User: A methionine on one helix of my target, PTS Gat IIA from Lactobacillus, lies among leucines and arginines at the site a 70-residue minibinder is meant to cover.

Target: MKNRILVSEAKNETLNSYQDAIKVTGQQFINEKMILPQYVDACIDREKEYPTGLELKNDMGIAIPHGNQKFVKESGISFLRLSQPVNFGLMSDATKQVSCKFVFNLALFEGEQQLNMLRQLMGLFRDEKFIDFISKSDLNSIQKFLTQKLVF

Starting binder: EEDEDEKEFEIMMFMFFVKHAAWLLKDGGMDKESLLEDLEEFAEEFFDEDDDEDIEEILEIFEEFIEEAQ

Backbone model:
Amino acid sequence: MKNRILVSEAKNETLNSYQDAIKVTGQQFINEKMILPQYVDACIDREKEYPTGLELKNDMGIAIPHGNQKFVKESGISFLRLSQPVNFGLMSDATKQVSCKFVFNLALFEGEQQLNMLRQLMGLFRDEKFIDFISKSDLNSIQKFLTQKLVF
Amino acid sequence: EEDEDEKEFEIMMFMFFVKHAAWLLKDGGMDKESLLEDLEEFAEEFFDEDDDEDIEEILEIFEEFIEEAQ
Repeated sequence: MKNRILVSEAKNETLNSYQDAIKVTGQQFINEKMILPQYVDACIDREKEYPTGLELKNDMGIAIPHGNQKFVKESGISFLRLSQPVNFGLMSDATKQVSCKFVFNLALFEGEQQLNMLRQLMGLFRDEKFIDFISKSDLNSIQKFLTQKLVF
Repeated sequence: EEDEDEKEFEIMMFMFFVKHAAWLLKDGGMDKESLLEDLEEFAEEFFDEDDDEDIEEILEIFEEFIEEAQ
């Protein structure tokens, strides 16, 4: 059965940029043949124009990059946890940056599906228990939780 | 004071949701009426009646943005 939630972690490596984080999360979609080749660049281009960095309490950040739906073959989320945060533009003010420890790359086939998923994630992100969970838990536990909790 | 920080977070998320909805309309992914229903439903889920003025201002910005974007 194909996983719609993909997970990864960068423990001791520093990514240089938000573009690198989008490439890492996008590579997981490529490995599972869920996206067309143009998705990653489209995702980076969109992030530059419409940044998705979100500042949480305790100075942690989350980014929710997403590319054009026309380059998505199968819907999924590619989660990345970073030991060394990466700066994304702040979603409310592109002239500012936020240090993001978590990246949720959203490859969603339909537009209504994108809004529905953003809504679900916003509910999770405001829950400090969820943030603590993804900070401390092993990747398999995170994958199982998100697979069970999120509805595509 | 804690409530103010949480409202700032939720307002920021709503602004992002609004911007993304405008993008979907521009690209032809959804129609305007469906987007407005989703925005209202989002607002009801994350805000209460004390936030009505802020939500109405944000929805007015959305409508202006849609008219400019065509």

Reply: That is the target's M122. All structures and binding changes discussed here come from computation, not experiment.

User: Is E41Q a neutral change as far as binding goes?

Reply: Yes, it is predicted to be neutral. On binder helix 2, glutamine gives up a salt bridge and only grazes target R119. Binder E45 also pairs with that arginine, which may make E41 dispensable. The starting design remains the current lead.

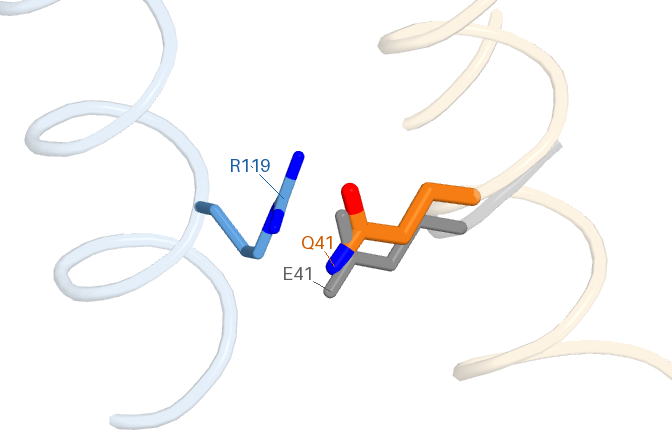
E41Q beside target R119, with the old side chain gray, the new one orange and target residues blue. Here and below, any dashes link polar atoms that lie close in one sampled model; the text counts only contacts that most of the models share.

User: Does the M12F/F16T/E41D variant still hold onto the target as well as before?

Reply: No, it is predicted to hold less well, and has no reliable placement. On helix 1, F16 lay against target T52, I64, M91, L118 and M122. Threonine probably cannot cover that largely hydrophobic patch, though the other substitutions may contribute.

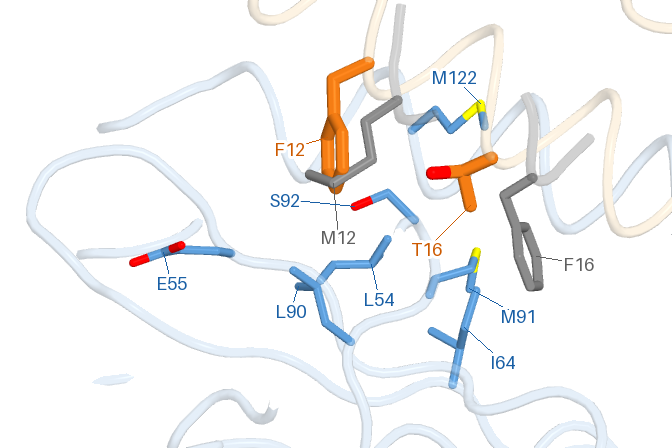
F16T and M12F with target L54, I64, M91 and M122.

User: Sort L35W/E45L into one of three bins: stronger binder, weaker binder, or no change.

Reply: Weaker binder, by prediction, and its position on the target is uncertain. Leucine cannot replace E45's salt bridge to target R119, and tryptophan adds bulk where L35 only brushed target L115. Either could be responsible.

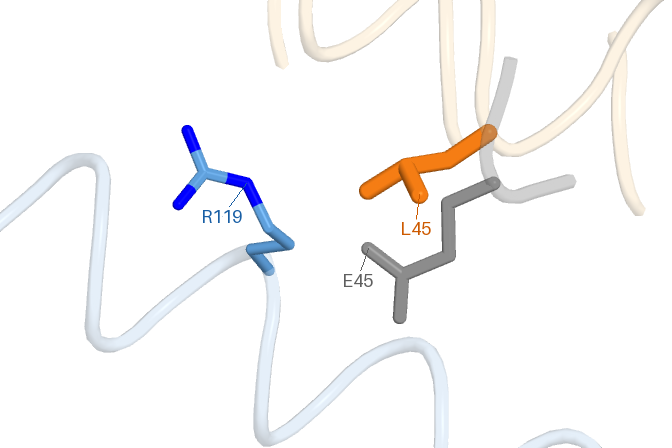
E45L beside target R119.

User: Is M13F/H20D neutral for binding?

Reply: No, it is predicted to be beneficial and becomes the current lead. F13 keeps methionine's contacts with target L54 and M122 and adds I64, L118 and F125. D20 retains the hydrogen bond to target H66, adds one to Q114 and forms a salt bridge with R46. Both plausibly help, one filling a hydrophobic surface and the other matching its polar neighbors.

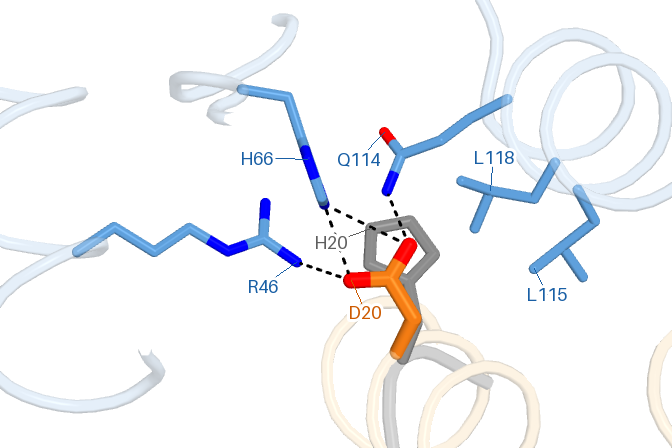
H20D with target R46, H66, Q114 and L118.

User: Does F16H/A21N/W23Q hold on as well as the current lead?

Reply: No, its predicted hold is far weaker, with no trustworthy pose. Three nonpolar helix 1 side chains turn polar: F16 on the patch around target I64, A21 against L115, and W23 against R46 and Y50. Lost hydrophobic packing is the likely cost.

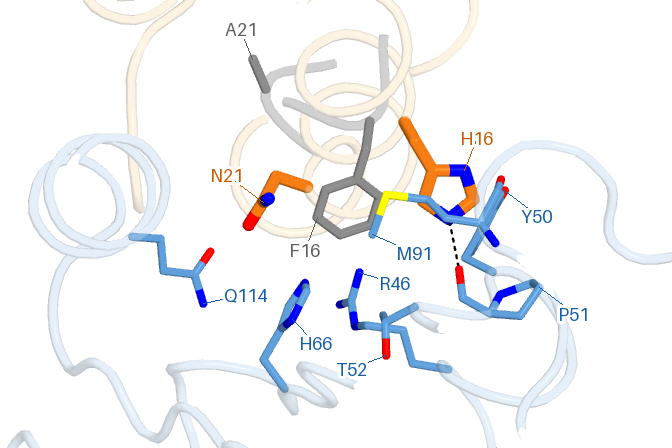
F16H and A21N with target T52, H66, M91 and Q114.

User: Which bin for F9L/D38P: stronger, weaker or no change?

Reply: No change is predicted, so the current lead stays. F9 touched target L54, L56, M122, F125 and R126, whereas leucine reaches only R126. Proline removes a negative charge near target E112, and binder F16 picks up target L54 and M122, so gains may offset losses.

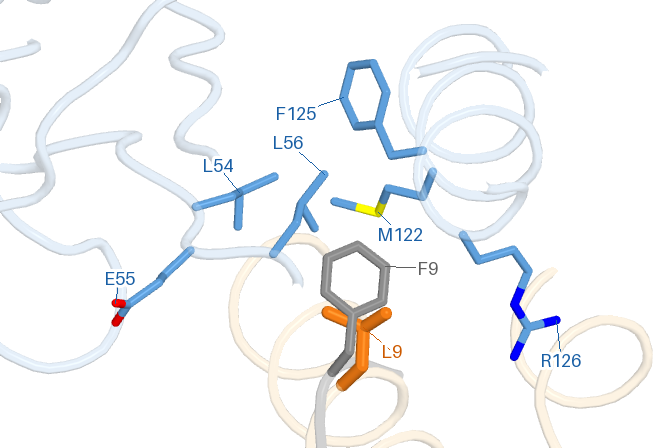
F9L with target L54, L56, M122, F125 and R126.

User: Is E1H/G28Q a neutral change?

Reply: No, it is computed to be beneficial and is carried forward. Position 1 has no lasting target contact either way, while Q28, at the end of helix 1, just reaches target N68 and Q69. Such light contact hardly explains the gain.

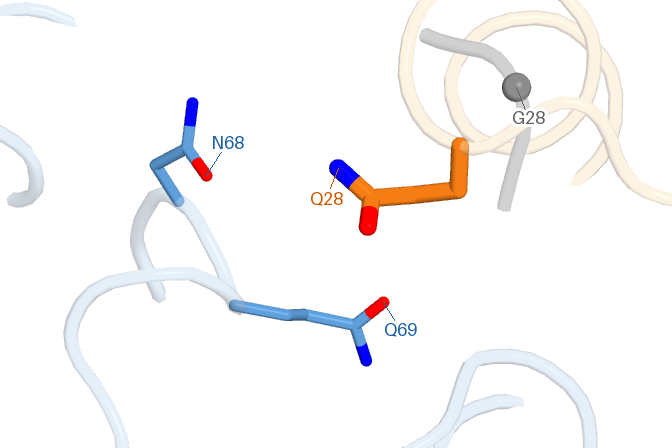
G28Q beside target N68 and Q69.

User: Does M30F keep as good a grip?

Reply: No, the modelled grip is weaker. In the binder's loop, phenylalanine keeps methionine's contacts with target G111 and E112 and even adds Q69. The contacts don't explain the loss; perhaps a flexible chain fits better than a rigid ring.

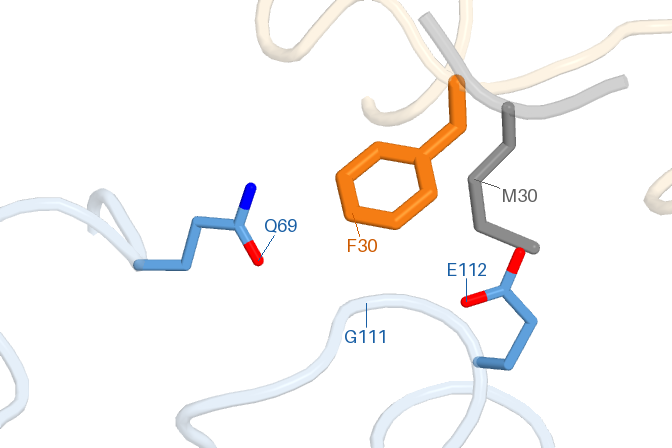
M30F with target Q69, G111 and E112.

User: Stronger, weaker or no change for M12L/A21R?

Reply: Much weaker in the prediction, with no dependable docking. M12 lay against target M91 and S92, and A21 against L115. Leucine is a mild swap, so I suspect the long, charged arginine in alanine's small space.

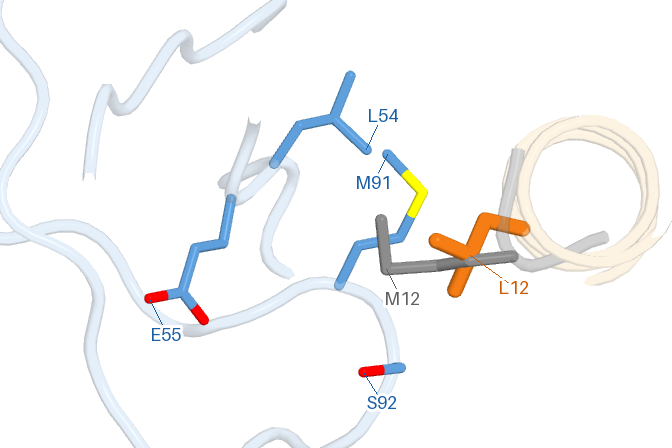
M12L with target L54, E55, M91 and S92.

User: Is F42L neutral?

Reply: No, it is predicted to be detrimental. From helix 2, F42 covers target R119 and M122, but leucine reaches only R119. This single substitution suggests that the ring's reach to M122 matters.

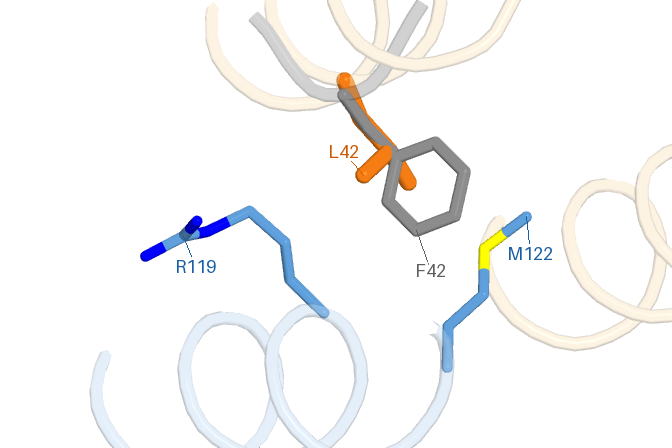
F42L with target R119 and M122.

User: Does D20N hold the target as well as before?

Reply: Yes, about as well in the model, and the current lead keeps D20. Asparagine trades the salt bridge with target R46 for a hydrogen bond and still bonds to H66 and Q114. Hydrogen bonding seems to matter more here than charge.

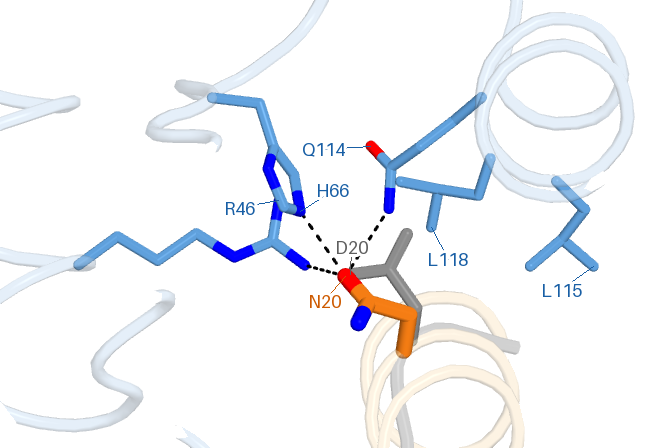
D20N with target R46, H66 and Q114.

User: Into which bin does E2K/F17N go?

Reply: Weaker binder, as predicted. Position 2 stays clear of the target. F17 rested on target L115 and L118, while asparagine touches only L118. A small polar group probably makes a poor cover for these leucines.

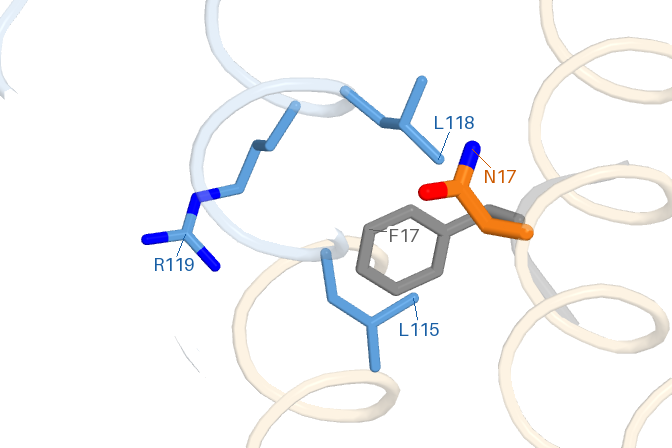
F17N with target L115, L118 and R119.

User: Is D5E/M12W/L24I neutral as far as binding goes?

Reply: No, the prediction is that it is detrimental. E5 loses a faint contact with target K57, and W12 keeps S92 but loses M91. On helix 1, I24 exchanges target L115 for Q69. Uncovering that leucine may hurt, but these effects cannot be separated.

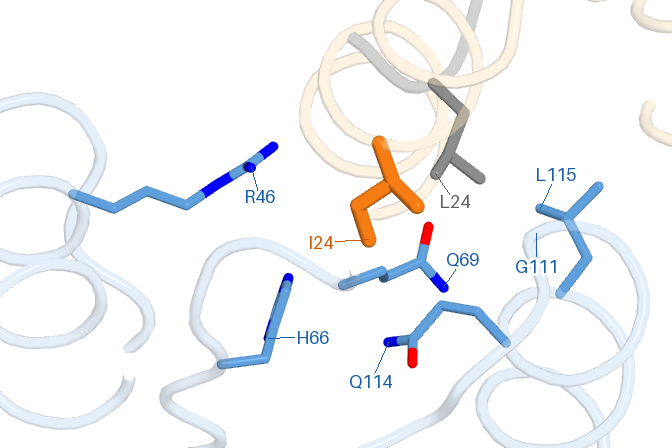
L24I with target Q69, G111, Q114 and L115.

User: Does D38K hold on as well as the current lead?

Reply: Yes, and even better by prediction, so it takes over as the current lead. On helix 2, aspartate paired with target R119 but sat near the like-charged E112. Lysine lies along E112, L115 and N116 and hydrogen bonds to N116. That fit apparently outweighs having its own charge near R119.

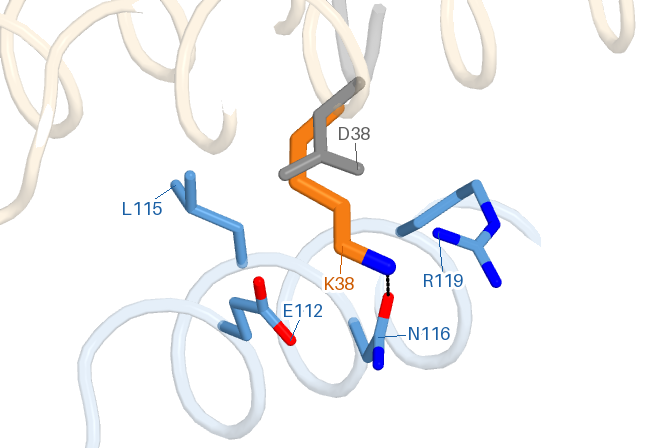
D38K with target E112, L115, N116 and R119.

User: How would you bin M12K/M15D/M30L?

Reply: As a far weaker predicted binder. K12 loses methionine's contacts with target L54 and M91, and position 15 stays away from the target. L30 keeps G111 but loses E112 and L115, and binder Q28 lets go of target N68 and Q69. A looser hold around the loop may contribute.

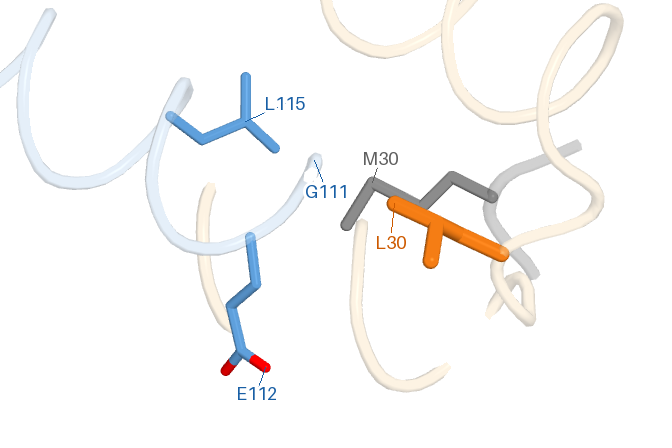
M30L with target G111, E112 and L115.

User: Is A21T/S34I a neutral change?

Reply: No, it is predicted to be highly detrimental. T21 touches target L115 as alanine did, and I34 gains E112, but binder M30 loses L115 and binder F46 loses R126. Branched threonine might disturb how the helices seat, though isoleucine could share the blame.

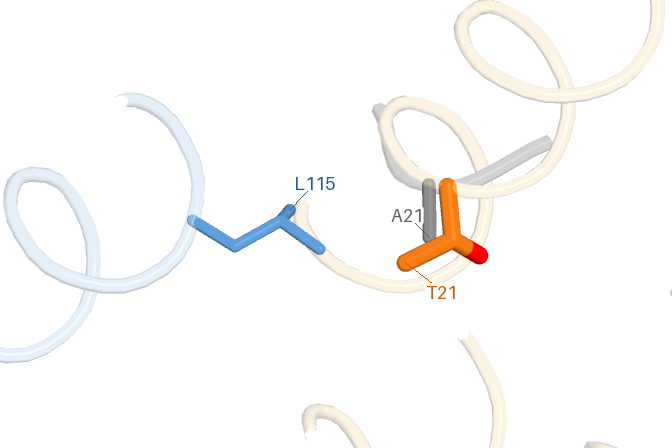
A21T beside target L115.

User: Does F9L/M12K/A43V hold on as well as before?

Reply: Yes, it is expected to hold even better, and becomes the current lead. L9 keeps target L54, L56, M122 and R126, losing only F125. K12 moves from target L54 and M91 to S92, V43 makes no lasting target contact, and binder F16 gains target H66. No clear cause emerges, but lysine at 12 can evidently be accommodated.

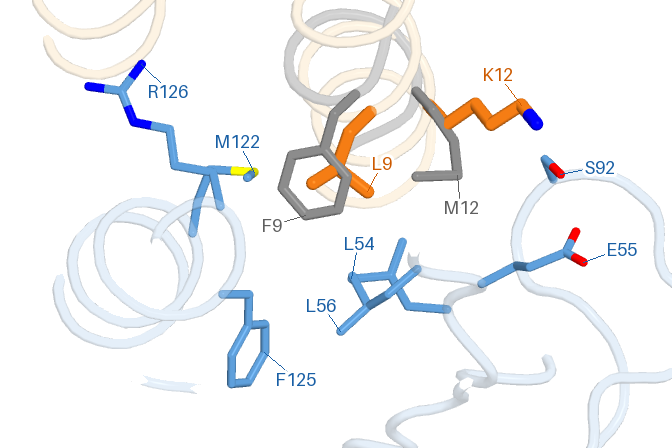
F9L and M12K with target L54, L56, S92, M122 and R126.

User: Stronger, weaker or no change for V18L/A21T?

Reply: A far weaker binder in the model. Position 18 stays off the target and T21 still touches target L115, so the contacts offer no explanation. Every variant replacing A21 fares much worse, which suggests a tight space, although none changes it alone.

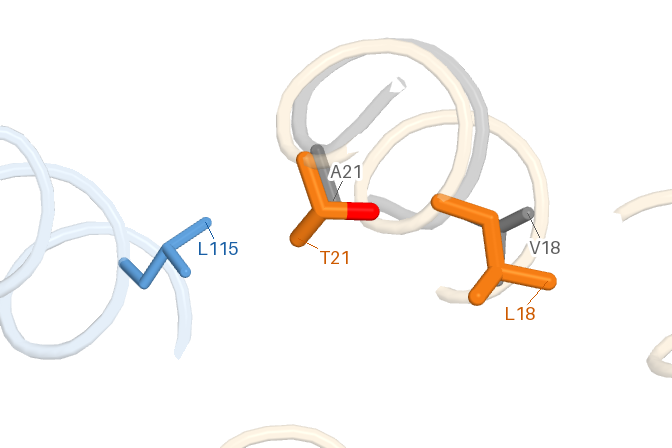
A21T and V18L with target L115.

User: Is K12L/K38F neutral for binding?

Reply: No, it is predicted to be very detrimental. L12 trades target S92 for L54 and M91. F38 still touches target E112 and L115 but loses N116 and its hydrogen bond. A ring probably suits this polar edge poorly, though position 12 may also matter.

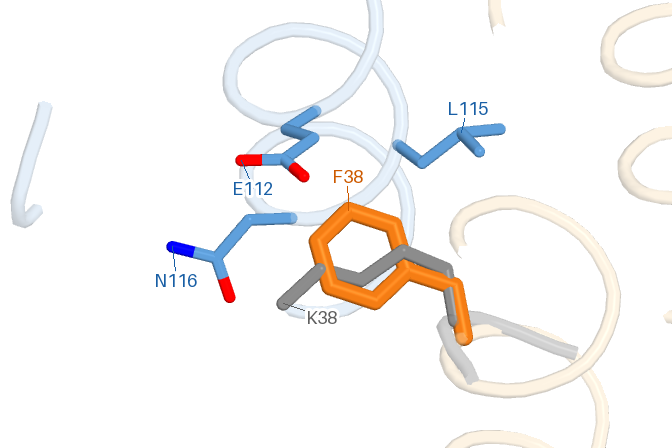
K38F with target E112, L115 and N116.

User: Which design comes out best, and what does this target want?

Reply: The best carries E1H/F9L/M12K/M13F/H20D/G28Q/D38K/A43V. It is predicted to bind far better than the start, with a confidently modelled interface.

Final binder: HEDEDEKELEIKFFMFFVKDAAWLLKDQGMDKESLLEKLEEFVEEFFDEDDDEDIEEILEIFEEFIEEAQ

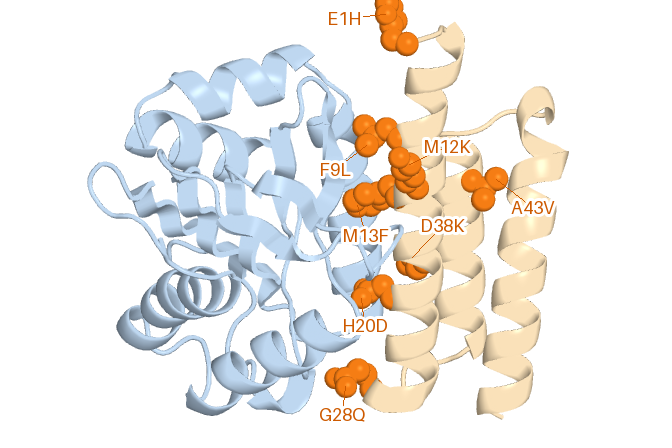
The final complex, with the target pale blue, the binder pale orange and side chains that differ from the start as orange spheres.

The predictions favor a hydrophobic center. Binder F13, F16, F17 and F42 cover target L54, I64, M91, L115, L118 and M122, flanked by binder L9, W23, L24 and F46. They also favor a small alanine at 21 and a flexible methionine at 30.

Around that center, they favor aspartate or asparagine at 20, hydrogen bonding to target R46, H66 and Q114, and lysine at 38, reaching target N116. Binder Q28 meets target N68 and Q69, while binder E10 and E45 pair with target R126 and R119. The charge at 41 appears optional.

They argue against small or polar replacements for the central rings, anything larger at 21, and a ring at 30 or 38. The warnings about 30 and 42 rest on single substitutions; the others are inferred from combined changes.